Scientist: The target is a lysozyme inhibitor LprI N-terminal domain-containing protein from Burkholderiales: MRLLSLLLASLTLTASALAAQPSSDAAFYLEASDCTAGFKDRVVQHLKQPPSDKRNQAILKDTEHGFVFIGVAYKKGLRNPEADQMLKAAEGRWSQLAPAQQASRLSRCTLQADHLMADVTSLERFLVRNRAQARVDKLLAKEQRPPAP

The starting antibody Fv is: VH: QVQLVESGGGVVRPGRSLRLSCAASGFTFILYRMNWVRQAPGKGLEWVAYIDNQGIFKYYRDSVKGRFTISRDDSKNTLYLQMNSLRTEDTAVYYCARGPIIDGSWFSDGNRLDVWGLGTTVTVSS VL: DIVMTQSPLSLSVTPGEPASISCRSSQSLLDSDGDYLLDWYLQKPGHSPQLLIYLLDLRASGVPDRFSGSGSGTEYTLKISRVEAEDVGVYYCMQDLQIPYTFGQGTKLEIK

Predicted structure:
Amino acid sequence: MRLLSLLLASLTLTASALAAQPSSDAAFYLEASDCTAGFKDRVVQHLKQPPSDKRNQAILKDTEHGFVFIGVAYKKGLRNPEADQMLKAAEGRWSQLAPAQQASRLSRCTLQADHLMADVTSLERFLVRNRAQARVDKLLAKEQRPPAP
Amino acid sequence: QVQLVESGGGVVRPGRSLRLSCAASGFTFILYRMNWVRQAPGKGLEWVAYIDNQGIFKYYRDSVKGRFTISRDDSKNTLYLQMNSLRTEDTAVYYCARGPIIDGSWFSDGNRLDVWGLGTTVTVSS
Amino acid sequence: DIVMTQSPLSLSVTPGEPASISCRSSQSLLDSDGDYLLDWYLQKPGHSPQLLIYLLDLRASGVPDRFSGSGSGTEYTLKISRVEAEDVGVYYCMQDLQIPYTFGQGTKLEIK
């Protein structure tokens, strides 16, 4: 009776380790992190432009695209601290790309983000859009800070 | 008008249970992380727990882990705190507090508490 | 756990005069975006707390501009440029960088 219980505990630990991370999700997490880094960088570049409705719309669109990747990764099981580590690594990879490579990658990321936005549920799309608007509101509030003395 | 109203407090003996409710109105409840914060008589504020906007992730201070369960019913715009195995040190006013819309940075946004309820009093005494 | 330490714990101010409340954290509250995750709350007598300042220095909606926040590293300050009678209460700082989120012990502000 006790020997059988110990063997079952060993088997459950082994089964848990083998089922911890599907490889197709790991590939998606990497892609999501790289695309999010690119959209985040483009938001930073937009914020260097003078304020305008056109600029702010572009910031919102890039932010929505980043957040649909984040939202789908979260739904698949990506969590902090791993999510933050993957984004930081992706920001490093992004900074190594030449501008033409960055532009090409963002075009592919945009197509993929558009597909994700169409495929998520209407509730998930609503959440992504509201999260993006809240982020943009925060970025614009920070832009109104007085400069440090 | 944005409002949070707590109920379900009372006087109980140690080891008993209470369930707190927080009715939310005037805002889109499903967008927001929600929190419980408590204040013992004559003491400062103490964060207790939060639940994410989807109700999937729940986080607790260590002293209540395993005893308290935070939950939400988005169809009723209501936040709950199930408090089991109550102790005298759980005696406090319990506040419902609205957290941010999801995390505001790409993966982290803090936990600013921009709307608070009026509080409900829990007294645990022998 | 991040420990938040406020000073002074009690403060008496003549109306119209400035007030300054300090908060110190046991570690930096700087996040990966370069923001300090430090909030300030006021609890007026007999009331629930209200948010004054978030992200170090952003005023919450409806908060008068006589309230300002500043700081860096592990040292943070709330300033009231001209104290009014309605500012009486207990002021708390809170770090919201990491769980468990923790408050300072409070600073009671009174009118002389």
């Amino acid at each position: 009776m006790r020997l059988l219980s110990l063997l079952l505990a060993s088997l459950t630990l082994t089964a848990s380790a083998l089922a911890a991370q599907p490889s197709s999700d790991a590939a998606f997490y990497l892609e999501a992190s790289d695309c999010t880094a690119g959209f985040k960088d483009r938001v930073v570049q937009h914020l260097k432009q003078p304020p305008s409705d056109k600029r702010n719309q572009a910031i919102l669109k890039d932010t929505e695209h980043g957040f649909v990747f984040i939202g789908v990764a979260y739904k698949k099981g990506l969590r902090n601290p791993e999510a933050d580590q993957m984004l930081k690594a992706a920001e490093g990879r992004w900074s190594q790309l030449a501008p033409a490579q960055q532009a090409s990658r963002l075009s592919r990321c945009t197509l993929q983000a558009d597909h994700l936005m169409a495929d998520v549920t209407s509730l998930e799309r609503f959440l992504v859009r509201n999260r993006a608007q809240a982020r943009v509101d925060k970025l614009l509030a920070k832009e109104q800070r007085p400069p440090a003395p | 008008q944005v409002q949070l109203v707590e109920s379900g407090g009372g006087v109980v003996r140690p080891g008993r249970s209470l369930r707190l409710s927080c009715a939310a109105s005037g805002f889109t409840f499903i967008l927001y992380r929600m929190n419980w914060v408590r204040q013992a008589p004559g003491k400062g504020l103490e964060w207790v727990a939060y639940i994410d906007n989807q109700g999937i992730f729940k986080y607790y201070r260590d002293s209540v882990k395993g005893r308290f369960t935070i939950s939400r019913d988005d169809s009723k715009n209501t936040l709950y705190l199930q408090m089991n195995s109550l102790r005298t040190e759980d005696t406090a006013v319990y506040y419902c507090a609205r957290g941010p819309i999801i995390d505001g940075s790409w993966f982290s946004d803090g936990n600013r508490l921009d709307v608070w309820g009026l509080g409900t009093t829990v007294t645990v005494s022998s | 756990d991040i420990v938040m330490t406020q000073s002074p714990l009690s403060l008496s101010v003549t109306p119209g005069e400035p007030a300054s409340i300090s908060c110190r954290s046991s570690q930096s509250l700087l996040d990966s975006d370069g923001d300090y995750l430090l909030d300030w709350y006021l609890q007026k007598p007999g009331h629930s707390p209200q948010l004054l300042i978030y992200l170090l220095d952003l005023r919450a909606s409806g908060v008068p501009d006589r309230f300002s926040g500043s700081g860096s590293g592990t040292e943070y300050t709330l300033k009231i440029s001209r104290v009014e009678a309605e500012d009486v209460g207990v002021y708390y700082c809170m770090q919201d960088l990491q769980i468990p989120y923790t408050f300072g012990q409070g600073t009671k502000l009174e009118i002389k």

Where do they meet?

Colleague: On a mostly helical surface, where the target offers nonpolar side chains such as Ile70 and Phe126 and basic ones such as Arg79, Lys138 and Lys142. Antibody residues carry H: or L: and are numbered sequentially along each chain; target residues have no prefix. All structures and outcomes here are computed, with no experiment behind them.

Scientist: In CDR-H2, H:Phe57 rests against Tyr74 and Arg79. What does H:F57E do?

Colleague: It is predicted to be helpful, and this design becomes the template, the best so far on which to build. Glutamate keeps both contacts and adds a salt bridge to Arg79, which probably outweighs the packing lost elsewhere with Leu87, Leu127 and Arg131.

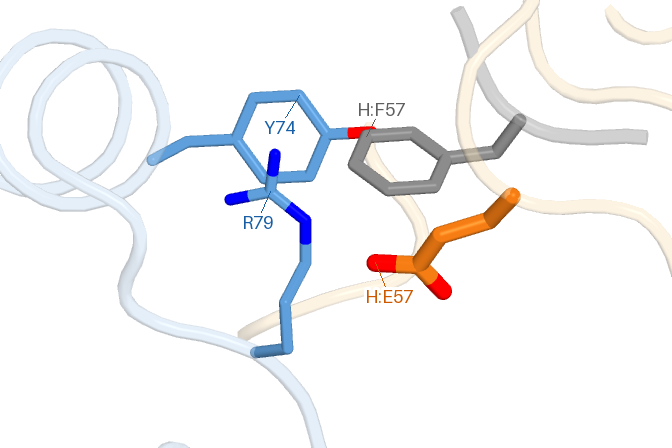
H:F57E beside Tyr74 and Arg79, with the old side chain gray, the new one orange and target residues blue. Dashes in these pictures mark polar contacts in a single prediction; some don't hold up in repeat predictions, and the text doesn't count them.

Scientist: And H:D52I, where the aspartate hydrogen-bonds to Tyr74?

Colleague: That is predicted to be harmless, without improving on the template. Isoleucine only grazes Tyr74, but H:Glu57 picks up a hydrogen bond to that tyrosine and may compensate.

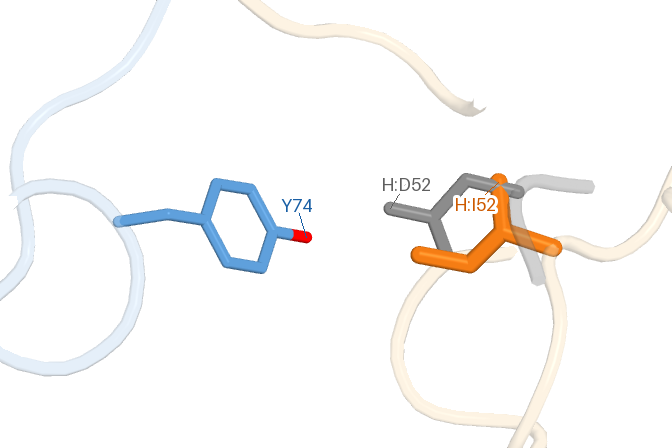
H:D52I next to the target's Tyr74.

Scientist: H:Trp106 in CDR-H3 lies against Ala32, Ser33, Thr36, Ile70, Leu78, Ala83 and Leu87. What about H:W106K?

Colleague: It is expected neither to help nor to hurt, so tryptophan stays. Lysine gives up that patch and merely brushes Asp84. The contacts don't explain why losing so much packing costs so little.

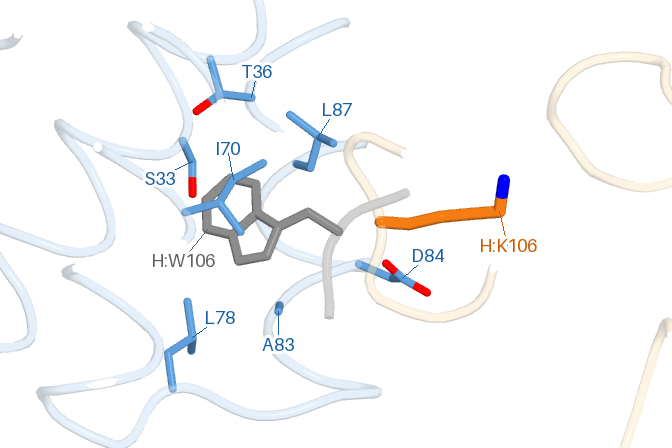
H:W106K among the target's Ser33, Thr36, Ile70, Leu78, Ala83, Asp84 and Leu87.

Scientist: In CDR-L1, L:Asp35 forms salt bridges with Lys142 and Arg145. How does L:D35A fare?

Colleague: It is expected to hurt badly and is dropped. The antibody can't be placed reliably on the target, so there are no new contacts to describe. Alanine has no charge to offer these basic residues, which suggests that the carboxylate is an anchor.

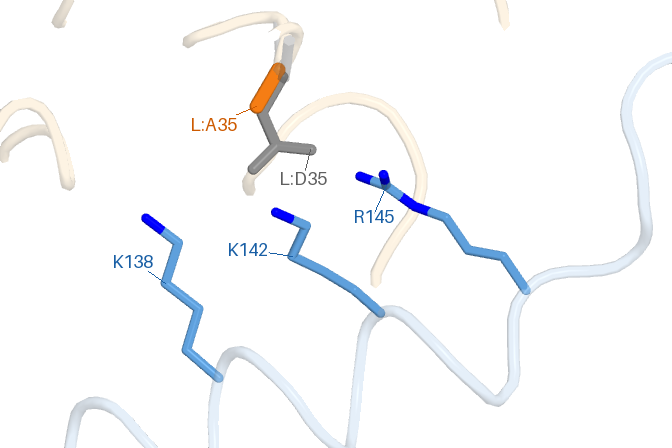
L:D35A laid onto the earlier design's pose, with the target's Lys138, Lys142 and Arg145.

Scientist: H:Ile30 in CDR-H1 makes only glancing contact with Leu123 and Leu127. What happens with H:I30W?

Colleague: This substitution is predicted to be very harmful, and isoleucine stays. Tryptophan just skims Leu123, while H:Thr28 leaves Phe126 and L:Asp35 loses its bridge to Arg145. The bulky ring may disturb the antibody's seating without supplying useful packing of its own.

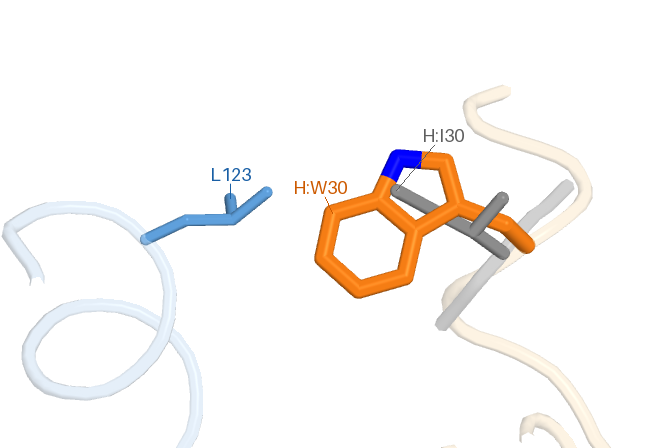
H:I30W near the target's Leu123, with the old binder laid onto the new pose.

Scientist: What of H:R112E? That CDR-H3 arginine has no consistent partner on the target.

Colleague: Reversing the charge is expected to help, and this design becomes the template. The pose shifts, and H:Glu112 forms a salt bridge with Lys138 as H:Asp109 loses its own. The bridge from L:Asp35 to Arg145 also goes. The benefit may therefore come from a better overall charge match, with an acid replacing a base near a positive surface.

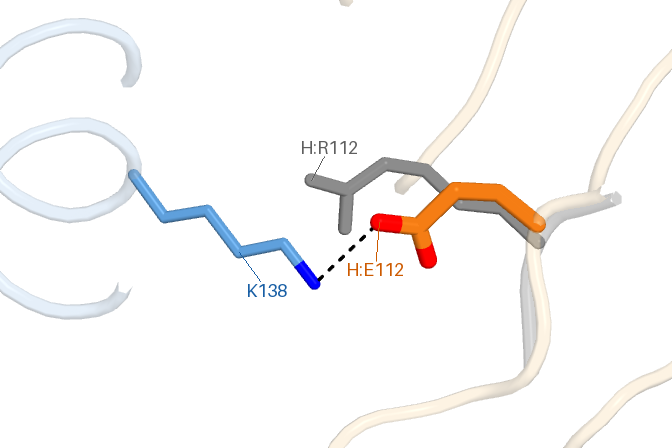
H:R112E with the target's Lys138.

Scientist: In the same loop, H:Ile101 sits against Arg131 and Ala134. How does H:I101T compare?

Colleague: It is predicted to be harmful and isn't kept. Threonine hardly reaches either residue, although H:Asn53 gains a hydrogen bond to Arg131. The larger, nonpolar isoleucine probably does better at covering the alanine and the hydrocarbon part of the arginine.

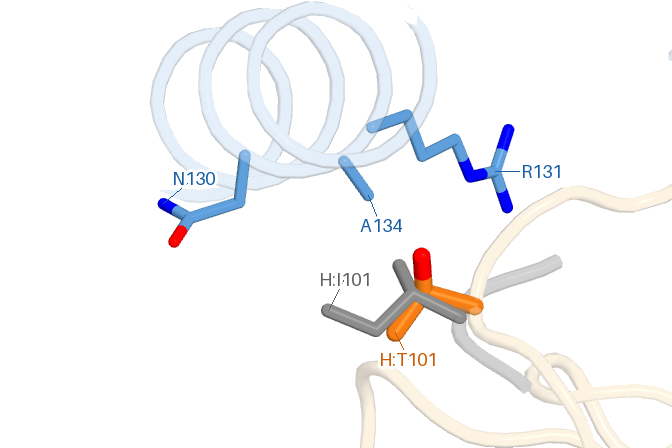
H:I101T beside the target's Asn130, Arg131 and Ala134.

Scientist: Nearby, H:Gly104 has no lasting target contact. What does H:G104M bring?

Colleague: Methionine is expected to hurt, so glycine remains. The new side chain meets Ile70 and Tyr74, and H:Asp103 gains a salt bridge to Arg135. However, H:Asp52 loses its hydrogen bond to Tyr74, H:Glu57 its bridge to Arg79, and H:Leu31 its contact with Phe126. Making room for methionine seems to cost more than it returns.

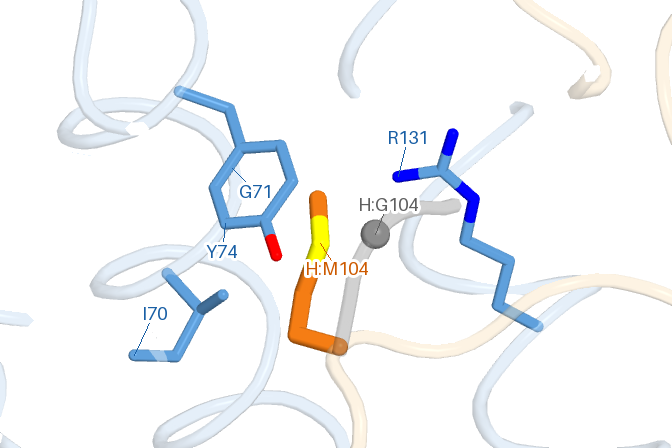
H:G104M with the target's Ile70, Gly71, Tyr74 and Arg131, the old binder laid onto the new pose.

Scientist: In the template, H:Phe107 of CDR-H3 lightly contacts Lys40 and Ile70. And H:F107W?

Colleague: The swap is predicted to be harmless, and the template stands. Tryptophan lies against Lys40, Thr63, Phe67 and Arg135. There appears to be room for either aromatic ring, though the extra contact brings no clear advantage.

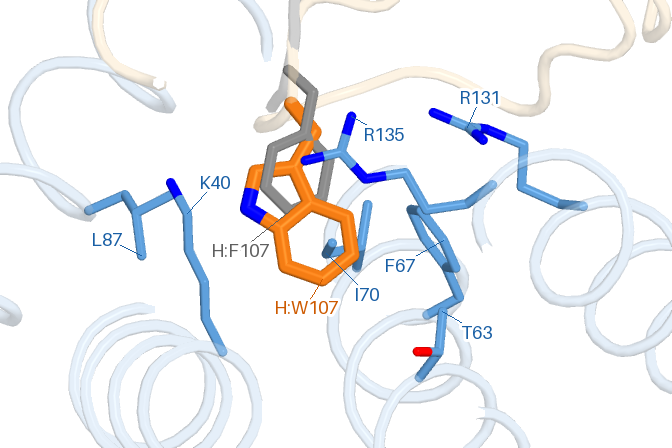
H:F107W amid target residues including Lys40, Thr63, Phe67, Ile70 and Arg135.

Scientist: H:E112D shortens the acid that pairs with Lys138. Does that matter?

Colleague: It is expected to make little difference, and glutamate is retained. Aspartate forms the same salt bridge. Taken with the arginine comparison, this suggests that charge matters more here than exact reach.

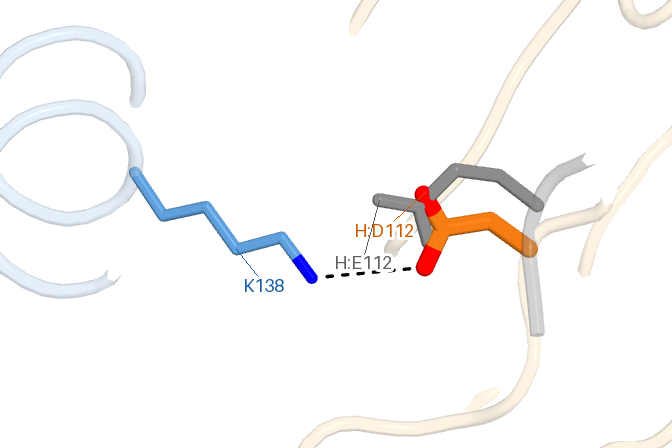
H:E112D beside the target's Lys138.

Scientist: Back in CDR-H1, H:Leu31 nestles against Phe126 and Asn130. What about H:L31Y?

Colleague: Tyrosine is predicted to be strongly harmful, so leucine stays. The ring keeps Asn130 but trades Phe126 for Leu127. A compact aliphatic side chain may fit Phe126 better, though that trade alone hardly explains so large an effect.

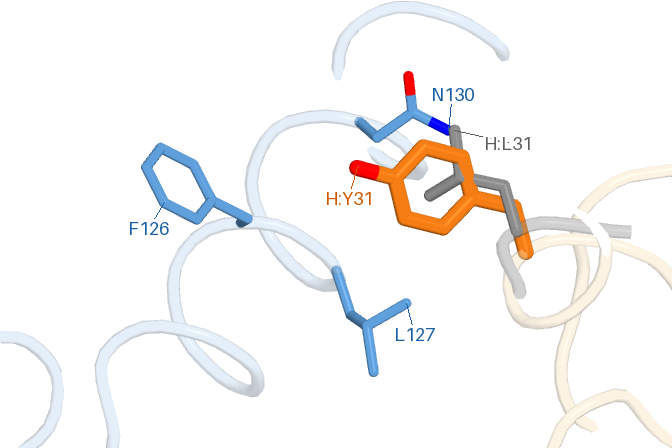
H:L31Y with the target's Phe126, Leu127 and Asn130.

Scientist: L:Asp57 in CDR-L2 lies against Arg145 and forms a salt bridge with it. What follows from L:D57S?

Colleague: That design is predicted to be neutral and isn't carried forward. Serine stays against Arg145 and hydrogen-bonds to it, so an uncharged polar partner apparently suffices.

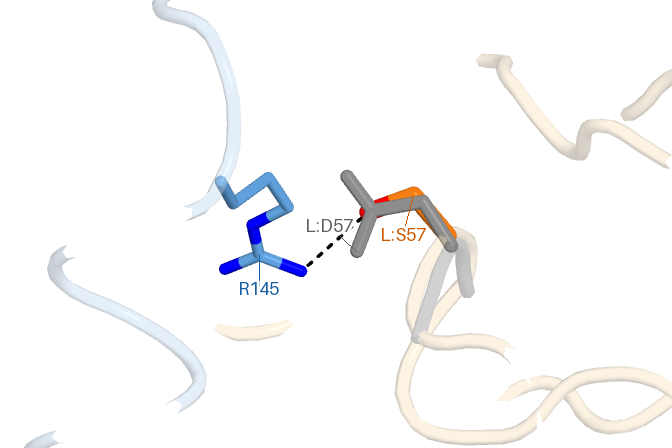
L:D57S next to the target's Arg145.

Scientist: H:Ile56 in CDR-H2 leans on Tyr74. How does H:I56G turn out?

Colleague: Removing the side chain is expected to help, and glycine joins the template. Its backbone hydrogen-bonds to Tyr74 and Arg79. H:Asp52 settles against Tyr74, H:Gln54 regains Leu127, and L:Asp35 bridges to Arg145 again, although H:Glu57 loses its bridge to Arg79. Glycine's small size and flexibility probably let the loop fit more closely.

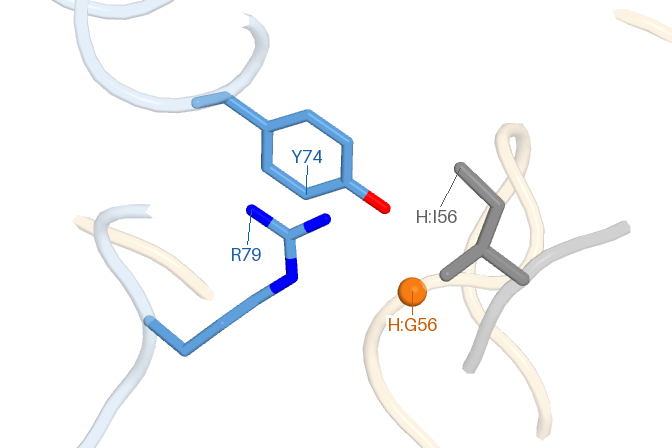
H:I56G beside the target's Tyr74 and Arg79.

Scientist: H:Trp106 now covers Ser33, Thr36, Ile70, Leu78, Ala83 and Leu87. What does H:W106M do?

Colleague: It is predicted to be harmless, leaving the template unchanged. Methionine keeps only Ile70, while H:Asp109 recovers its salt bridge with Lys138. Since lysine is also tolerated here, the ring's broad contact seems dispensable.

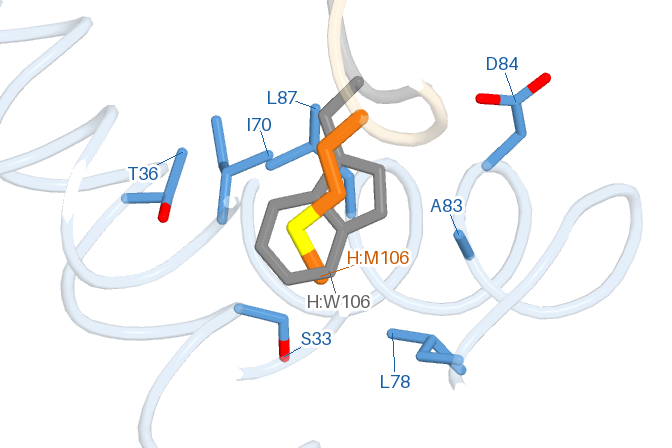
H:W106M among the target's Ser33, Thr36, Ile70, Leu78, Ala83, Asp84 and Leu87.

Scientist: Which design is best overall?

Colleague: The one carrying H:I56G/H:F57E/H:R112E, which is predicted to be far better than the start and has a confidently modelled interface: VH: QVQLVESGGGVVRPGRSLRLSCAASGFTFILYRMNWVRQAPGKGLEWVAYIDNQGGEKYYRDSVKGRFTISRDDSKNTLYLQMNSLRTEDTAVYYCARGPIIDGSWFSDGNELDVWGLGTTVTVSS VL: DIVMTQSPLSLSVTPGEPASISCRSSQSLLDSDGDYLLDWYLQKPGHSPQLLIYLLDLRASGVPDRFSGSGSGTEYTLKISRVEAEDVGVYYCMQDLQIPYTFGQGTKLEIK

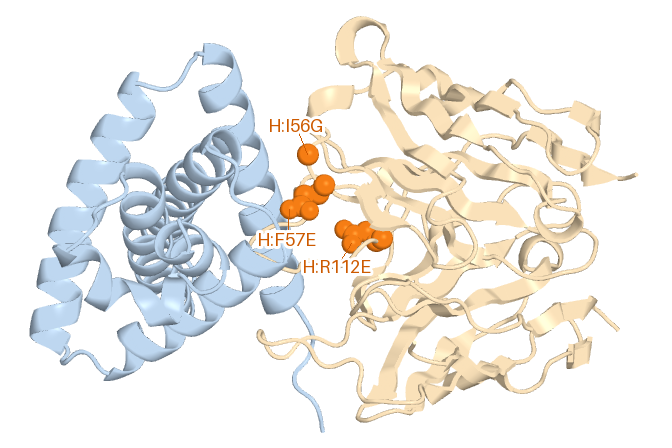
The whole complex, with the target pale blue, the binder pale orange and H:I56G/H:F57E/H:R112E marked by orange spheres.

Scientist: So what does this target want from a binder?

Colleague: The predictions favor acids facing its basic residues: L:Asp35 at Lys142 and Arg145, and either glutamate or aspartate at H:112 for Lys138. They also prefer H:Glu57 to phenylalanine beside Arg79, though in the best design it rests on that arginine and hydrogen-bonds to the Asn80 backbone, with no salt bridge. Not every acid is needed, since serine serves at L:57.

They favor aliphatic packing from H:Leu31 on Phe126 and Asn130, and from H:Ile101 on Arg131 and Ala134. Glycine suits H:56 and H:104, whose backbones bond to the target around Tyr74, Arg79 and Asn80. H:107 accepts phenylalanine or tryptophan, and H:106 is tolerant despite its large footprint. The changes to avoid are stripping the acid from L:35, putting a smaller polar residue at H:101, and adding bulk at H:30, H:31 or H:104.